# A helical minibinder for a Colwellia GAF domain protein

The target is a GAF domain-containing protein from an unclassified Colwellia, possibly a single domain of it. Its binding site combines largely nonpolar strand residues, an adjacent helical surface and flanking loops.

Target sequence: MSIKSTVPKCDRVGIWLFHSDYSAMFSLMCVDEFGKRSTSAHLIESDYKNYFSHIVENDFLVACDARNDEVAKCFNHGYFDVHNIHSLLDVTFNKDFVPLGIICCERTGNKTKWQPQDIKTIKNIAVKASLFIGHNISDMYASKPQ

Starting binder, 65 residues: MKKEREELFMKYLEKFFSYVLSYLLDYFRKKEEDKEENIEELDKRIDFLPEELMEEYEKELKKIN

Folding the sequences together gives this model.
Amino acid sequence: MSIKSTVPKCDRVGIWLFHSDYSAMFSLMCVDEFGKRSTSAHLIESDYKNYFSHIVENDFLVACDARNDEVAKCFNHGYFDVHNIHSLLDVTFNKDFVPLGIICCERTGNKTKWQPQDIKTIKNIAVKASLFIGHNISDMYASKPQ
Amino acid sequence: MKKEREELFMKYLEKFFSYVLSYLLDYFRKKEEDKEENIEELDKRIDFLPEELMEEYEKELKKIN
Repeated sequence: MSIKSTVPKCDRVGIWLFHSDYSAMFSLMCVDEFGKRSTSAHLIESDYKNYFSHIVENDFLVACDARNDEVAKCFNHGYFDVHNIHSLLDVTFNKDFVPLGIICCERTGNKTKWQPQDIKTIKNIAVKASLFIGHNISDMYASKPQ
Repeated sequence: MKKEREELFMKYLEKFFSYVLSYLLDYFRKKEEDKEENIEELDKRIDFLPEELMEEYEKELKKIN
């Protein structure tokens, strides 16, 4: 039995927070495909307009073939190529119907097919995030610098 | 005071999301291993997490004022 043959459907997970004016989002935390944690990335709306306009209005994105997805393919040059990402599943968490951030699941190396249960599970977690945040939100990390 | 409250909240928000990321990695790994019964056990744990962390946060918040 080969112990190298099992590759999970999702091998990168992350939490992103929107800037309050939606000009960018920044990584609150990420666990990469090697298990390494990081928090340093920013993604600027003007570089990824199709994605930002979609995700703010539609709460989630299911991109099993992310590099060819009409919404997600704007990430190809600056993000997917850098991290070898082929599938994307993003779900927003909100306060009072205003998007605050994203739960992000990614597959590297190969594409995966996200199942309906996967989407439901992540949406349920997003509801829990919204409940936790909604009582005590500070927008310090979400507010724009001026 | 206001900064201390915001820092405390962010600490617990990060605790919450740290658990969420661990949960998601376990969830997808267990599905690849066909261990669906273990996923139900994980789901029960995540259901109580917001309440547990909120109780801890509120307890710590009282210590500031």

All structures and binding effects here are inferred by computation, not observed in experiments. Each candidate applies script-chosen changes to the incumbent, the best binder so far.

## The strand surface and its margins

The first candidate is R5K+E14K+P50A. Binder Arg5 has no steady contact, Glu14 lies against target Leu28 and Met29, and Pro50 meets target Lys128. The predicted effect is positive, and all three changes are kept. Lys5 reaches target Met140, Lys14 retains its predecessor's partners, and Ala50 grazes target Phe132. The added contact may help, but no change is tested alone.

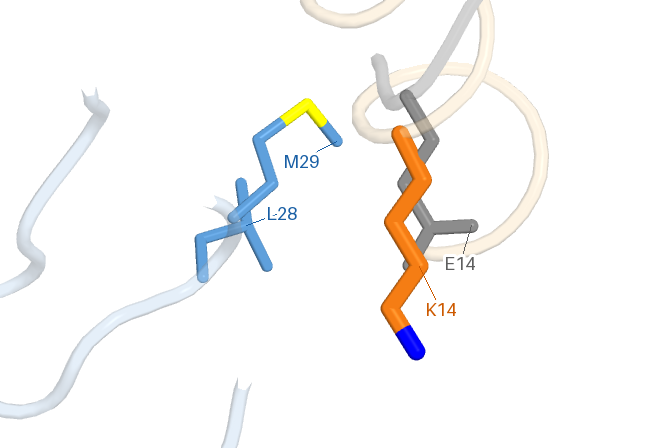
E14K beside target Leu28 and Met29, with the old side chain gray, the new one orange and target residues blue. The close-ups each come from a single predicted structure, whose polar contacts are dashed; the text goes by what most predictions agree on, which may be fewer bonds.

In Y12W+L21V+L24V, binder Tyr12 initially brushes target Phe132, Leu21 covers target Val13, Gly14, Ile15 and Met29, and Leu24 meets target Val13 and Ile122. This candidate is expected to be a weaker binder. Trp12 finds no steady partner, Val21 trades target Gly14 for Val31, and Val24 keeps the same neighbors. The shorter valines probably fill this surface less well.

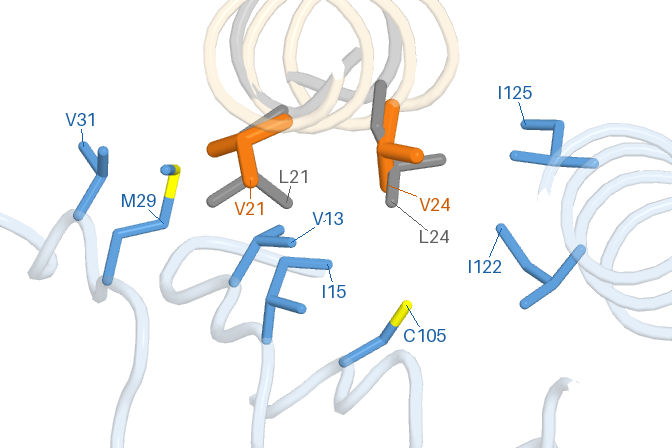
L21V+L24V near target Val13, Ile15, Met29 and Ile122.

F17Y+R29V alters binder Phe17, which sits among target Ile15, Leu28, Met29, Phe93 and Ala129, and Arg29, which skims target Pro8. The pair is predicted to be harmful. Val29 remains peripheral, while Tyr17 loses target Met29, suggesting that a hydroxyl fits poorly in this nonpolar pocket.

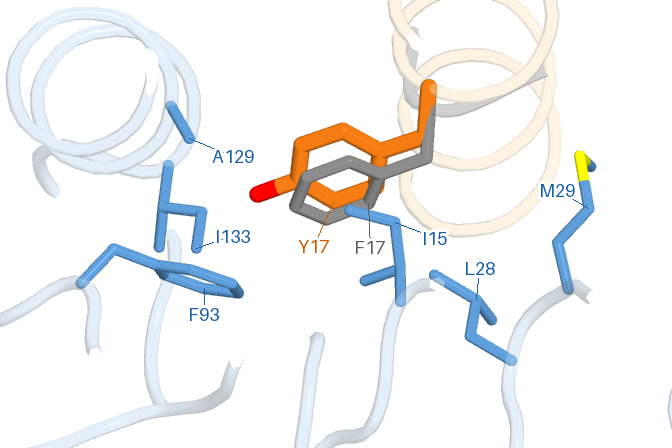
F17Y among target Ile15, Leu28, Met29 and Phe93.

## The target helix and neighboring pocket

E36N+A50K replaces binder residues that lightly touch target Gln117 and Phe132, respectively. It is inferior by the score. Asn36 stays marginal, and Lys50 rests on target Phe132. Placing a positive charge near target Lys128 may offset that closer packing.

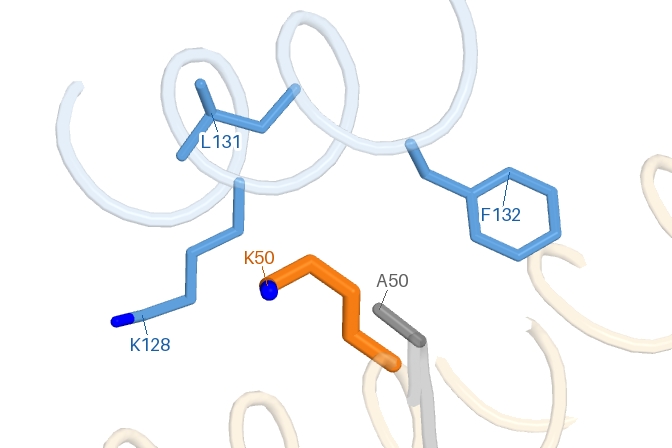
A50K beside target Lys128, Leu131 and Phe132.

E6K+A50L changes the same alanine along with binder Glu6, which grazes target Met140. It is predicted to be harmless but no better, so the incumbent stays. Lys6 has no steady contact, and Leu50 leans on target Lys128. Position 50 apparently has room for a larger uncharged side chain.

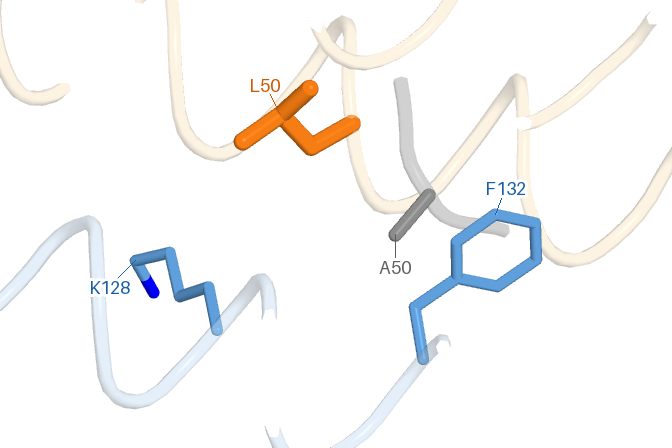
A50L beside target Lys128 and Phe132.

F17M+I46S replaces the binder's pocket phenylalanine and Ile46, which lies against target Ile125 and Lys128. These changes are expected to reduce affinity greatly. Met17 misses target Phe93 and Ala129, and Ser46 hardly reaches the isoleucine's partners. Lost hydrophobic packing at both sites is a likely cause.

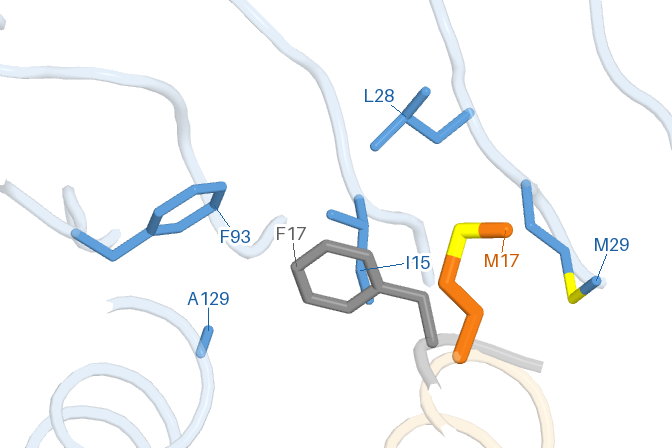
F17M among target Ile15, Leu28, Met29, Phe93 and Ala129.

In F16Y+D43Y, binder Phe16 starts against target Ala129 and Phe132, while Asp43 hydrogen-bonds to target Asn124 and forms a salt bridge with Lys128. The candidate is expected to be a stronger binder and becomes the incumbent. Tyr16 keeps the same partners. Tyr43 gives up the salt bridge but retains the hydrogen bond and packs against target Asn124 and Lys128. Its broad ring may repay the lost charge pair, although Tyr16 could also contribute.

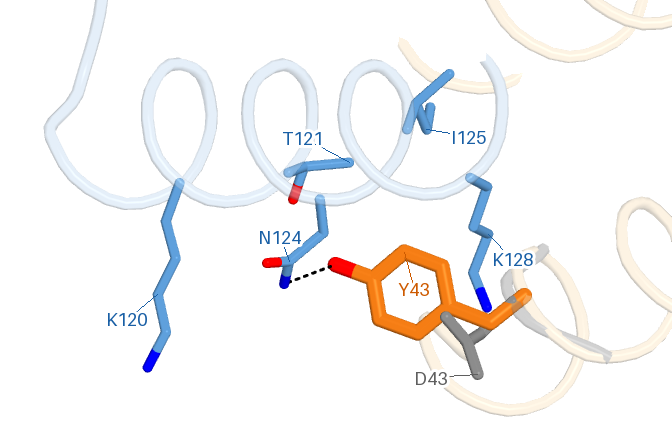
D43Y beside target Thr121, Asn124, Ile125 and Lys128.

## The loops and interface rim

Y16L+E32M removes the ring beside target Ala129 and Phe132, together with binder Glu32, which touches target Pro8 and hydrogen-bonds to the Lys9 backbone. The predicted effect is negative. Leu16 keeps only target Phe132, and Met32 only target Pro8. Either the reduced packing or the missing hydrogen bond could be responsible.

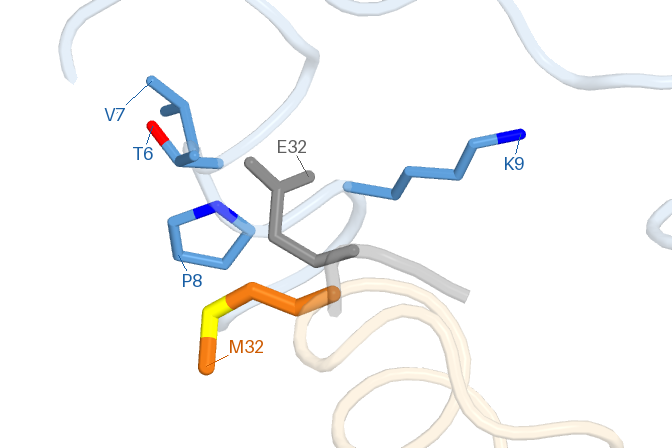
E32M beside target Pro8 and Lys9.

F9L+M54L alters binder Phe9, next to target Ile137 and Met140, and Met54, next to target Phe132, His135 and Asn136. Predicted affinity is essentially unchanged, and the incumbent stands. Leu9 shifts to target Asn136, while Leu54 loses that contact. These outer positions seem to tolerate other nonpolar shapes.

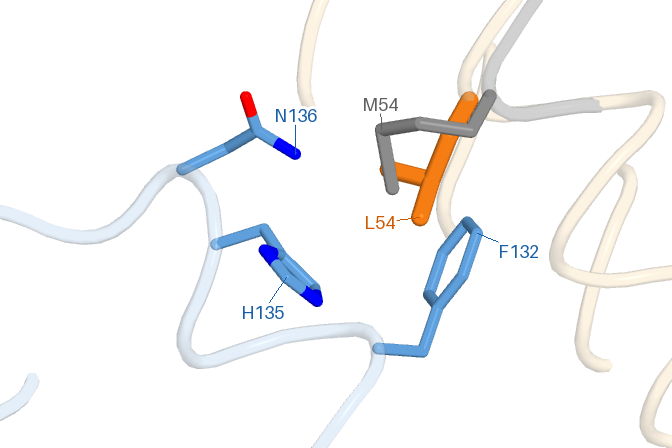
M54L beside target Phe132, His135 and Asn136.

Next is V20I+L25K+D47L. Binder Val20 brushes target Ile125, Leu25 covers target Asp11, Val13 and Val31, and Asp47 forms a salt bridge with target Lys128. The combination is far inferior by the score. Ile20 packs against target Ile125, and Leu47 meets target Lys128 without pairing its charge. Lys25 hydrogen-bonds to the target backbone at Asp11 and Asp32 but leaves Val31. The lost salt bridge and a charge beside nonpolar residues plausibly outweigh the new contacts.

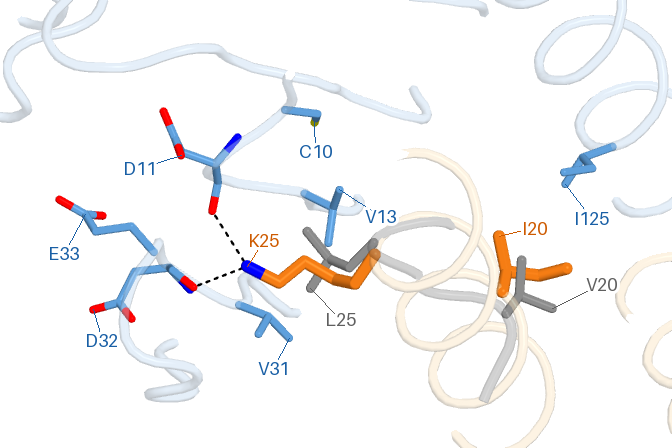
V20I+L25K near target Asp11, Val13, Val31, Asp32 and Ile125.

## The near end of the target helix

Y27F+Y43F removes two hydroxyls. Binder Tyr27 hydrogen-bonds to target Asp118 and touches Thr121, while binder Tyr43 hydrogen-bonds to target Asn124 and lies along Lys128. The pair is expected to enhance affinity and is carried forward. Both hydrogen bonds disappear, but the rings keep their packing and Phe43 adds target Thr121. Binder Lys35 also replaces Lys31 as the salt-bridge partner of target Asp118. Ring packing may matter more here than hydrogen bonds, which must compete with water.

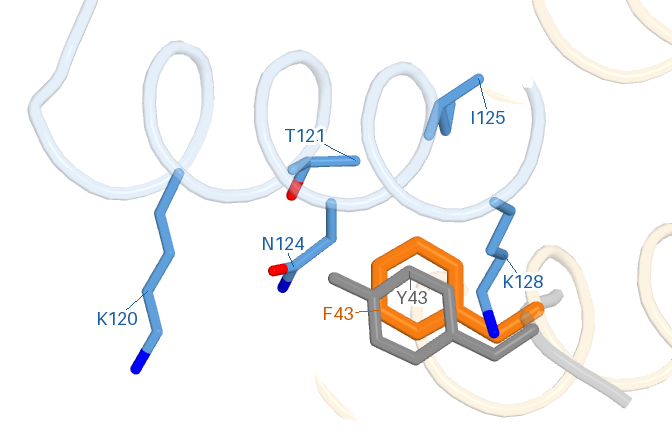
Y43F beside target Thr121, Asn124 and Lys128.

In E32D+L42I+F43I, binder Glu32 starts in a salt bridge with target Lys9, Leu42 skims target Thr121 and Ile125, and Phe43 spans target Thr121, Asn124 and Lys128. A weaker binder is expected. Asp32 preserves the bridge and Ile42 settles on target Ile125, but Ile43 makes only glancing contacts. A branched side chain probably lacks the ring's reach.

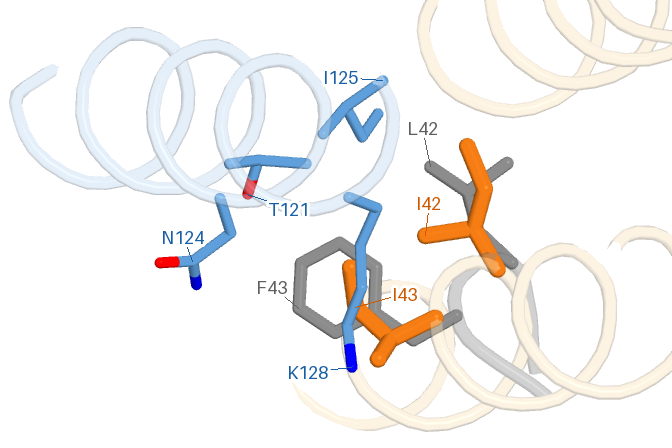
L42I+F43I near target Thr121, Asn124, Ile125 and Lys128.

F28V+K35S+D47E changes binder Phe28, set against target Lys9, Cys10 and Ile122, and the binder's salt-bridge partners for target Asp118 and Lys128. The predicted effect is strongly negative. Val28 reaches only target Lys9 and Ser35 has no steady partner, whereas Glu47 maintains its bridge. The losses at positions 28 and 35 are therefore the likelier causes.

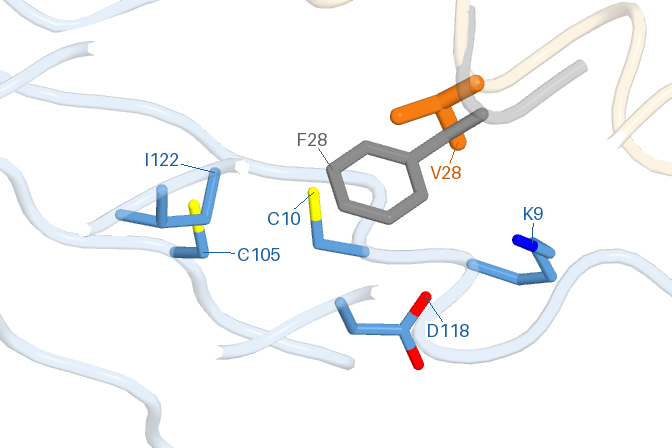
F28V near target Lys9, Cys10 and Ile122.

## The central pocket and its surroundings

K2E+Y16R+F17L replaces binder Lys2, which has no steady contact, Tyr16, on target Ala129 and Phe132, and Phe17 in the pocket. It is predicted to be very harmful. Glu2 stays unengaged, Arg16 retains only target Phe132, and Leu17 only target Ile15 and Leu28. An underfilled pocket probably contributes, as may the loss of the neighboring ring.

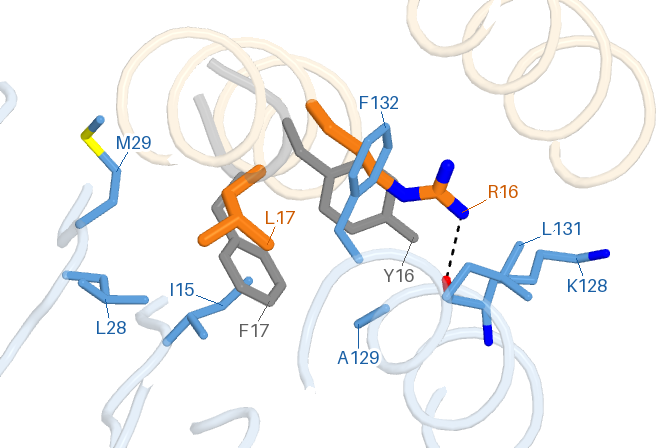
Y16R+F17L near target Ile15, Leu28, Phe93, Ala129 and Phe132.

In L21R+F28L, binder Leu21 initially covers target Val13, Gly14, Ile15, Met29 and Val31, and Phe28 adjoins target Lys9, Cys10 and Ile122. The changes are expected to reduce affinity. Arg21 hydrogen-bonds to the backbone of target Val13 but packs only against Val13 and Met29. Leu28 contacts target Cys105 and Ile122, leaving the loop. The new hydrogen bond seemingly cannot offset poorer packing and a charge on a nonpolar surface.

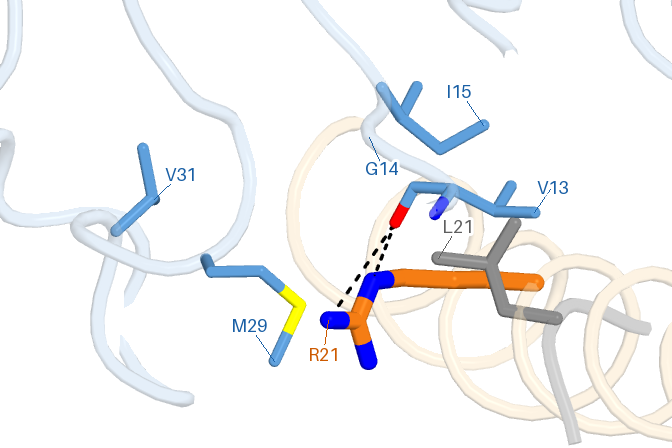
L21R among target Val13, Gly14, Ile15, Met29 and Val31.

M54S+E58K alters binder Met54, resting on target Phe132 and Asn136, and Glu58, which lacks a steady partner. The predicted effect is neutral, and neither change is kept. Ser54 loses target Phe132 but hydrogen-bonds to Asn136, perhaps an even exchange, while binder Lys58 remains unengaged.

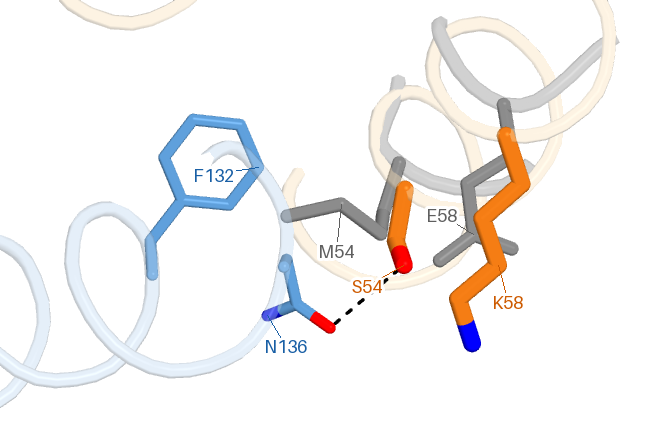
M54S+E58K with target Phe132 and Asn136.

## The whole interface

The best design is the incumbent produced by Y27F+Y43F. It differs from the start by R5K+E14K+F16Y+Y27F+D43F+P50A, is far superior to it by the score, and has a confidently predicted interface.

Final binder: MKKEKEELFMKYLKKYFSYVLSYLLDFFRKKEEDKEENIEELFKRIDFLAEELMEEYEKELKKIN

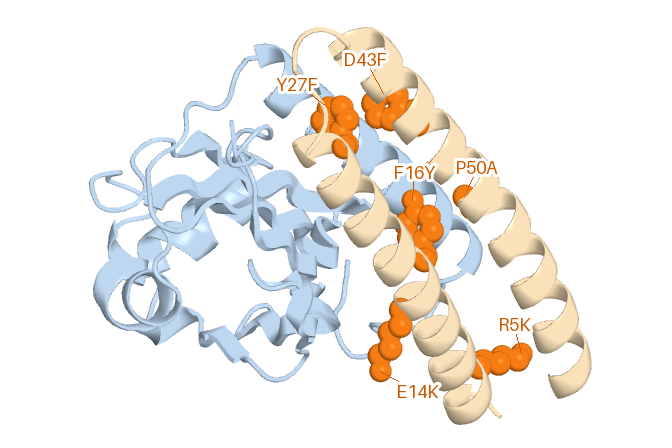
The final complex, with the target pale blue, the binder pale orange and side chains that differ from the start as orange spheres.

Because changes come in groups, preferences at single positions remain inferences. On the binder's first helix, the predictions favor Phe17 in the pocket around target Ile15 and Phe93, leucines at 21, 24 and 25 around target Val13, and Phe28 between target Cys10 and Ile122. They also favor aromatic rings against the target helix, with tyrosine at binder position 16 and phenylalanine at 27 and 43, supported by nonpolar Ile46. At the rim, the favored design pairs binder Glu32, Lys35 and Asp47 with target Lys9, Asp118 and Lys128, respectively.

Binder positions 9 and 54 appear tolerant. The predictions argue against shrinking the central hydrophobic side chains, adding a hydroxyl at 17, placing positive charge at 16, 21, 25 or 50, and removing the remaining salt bridges.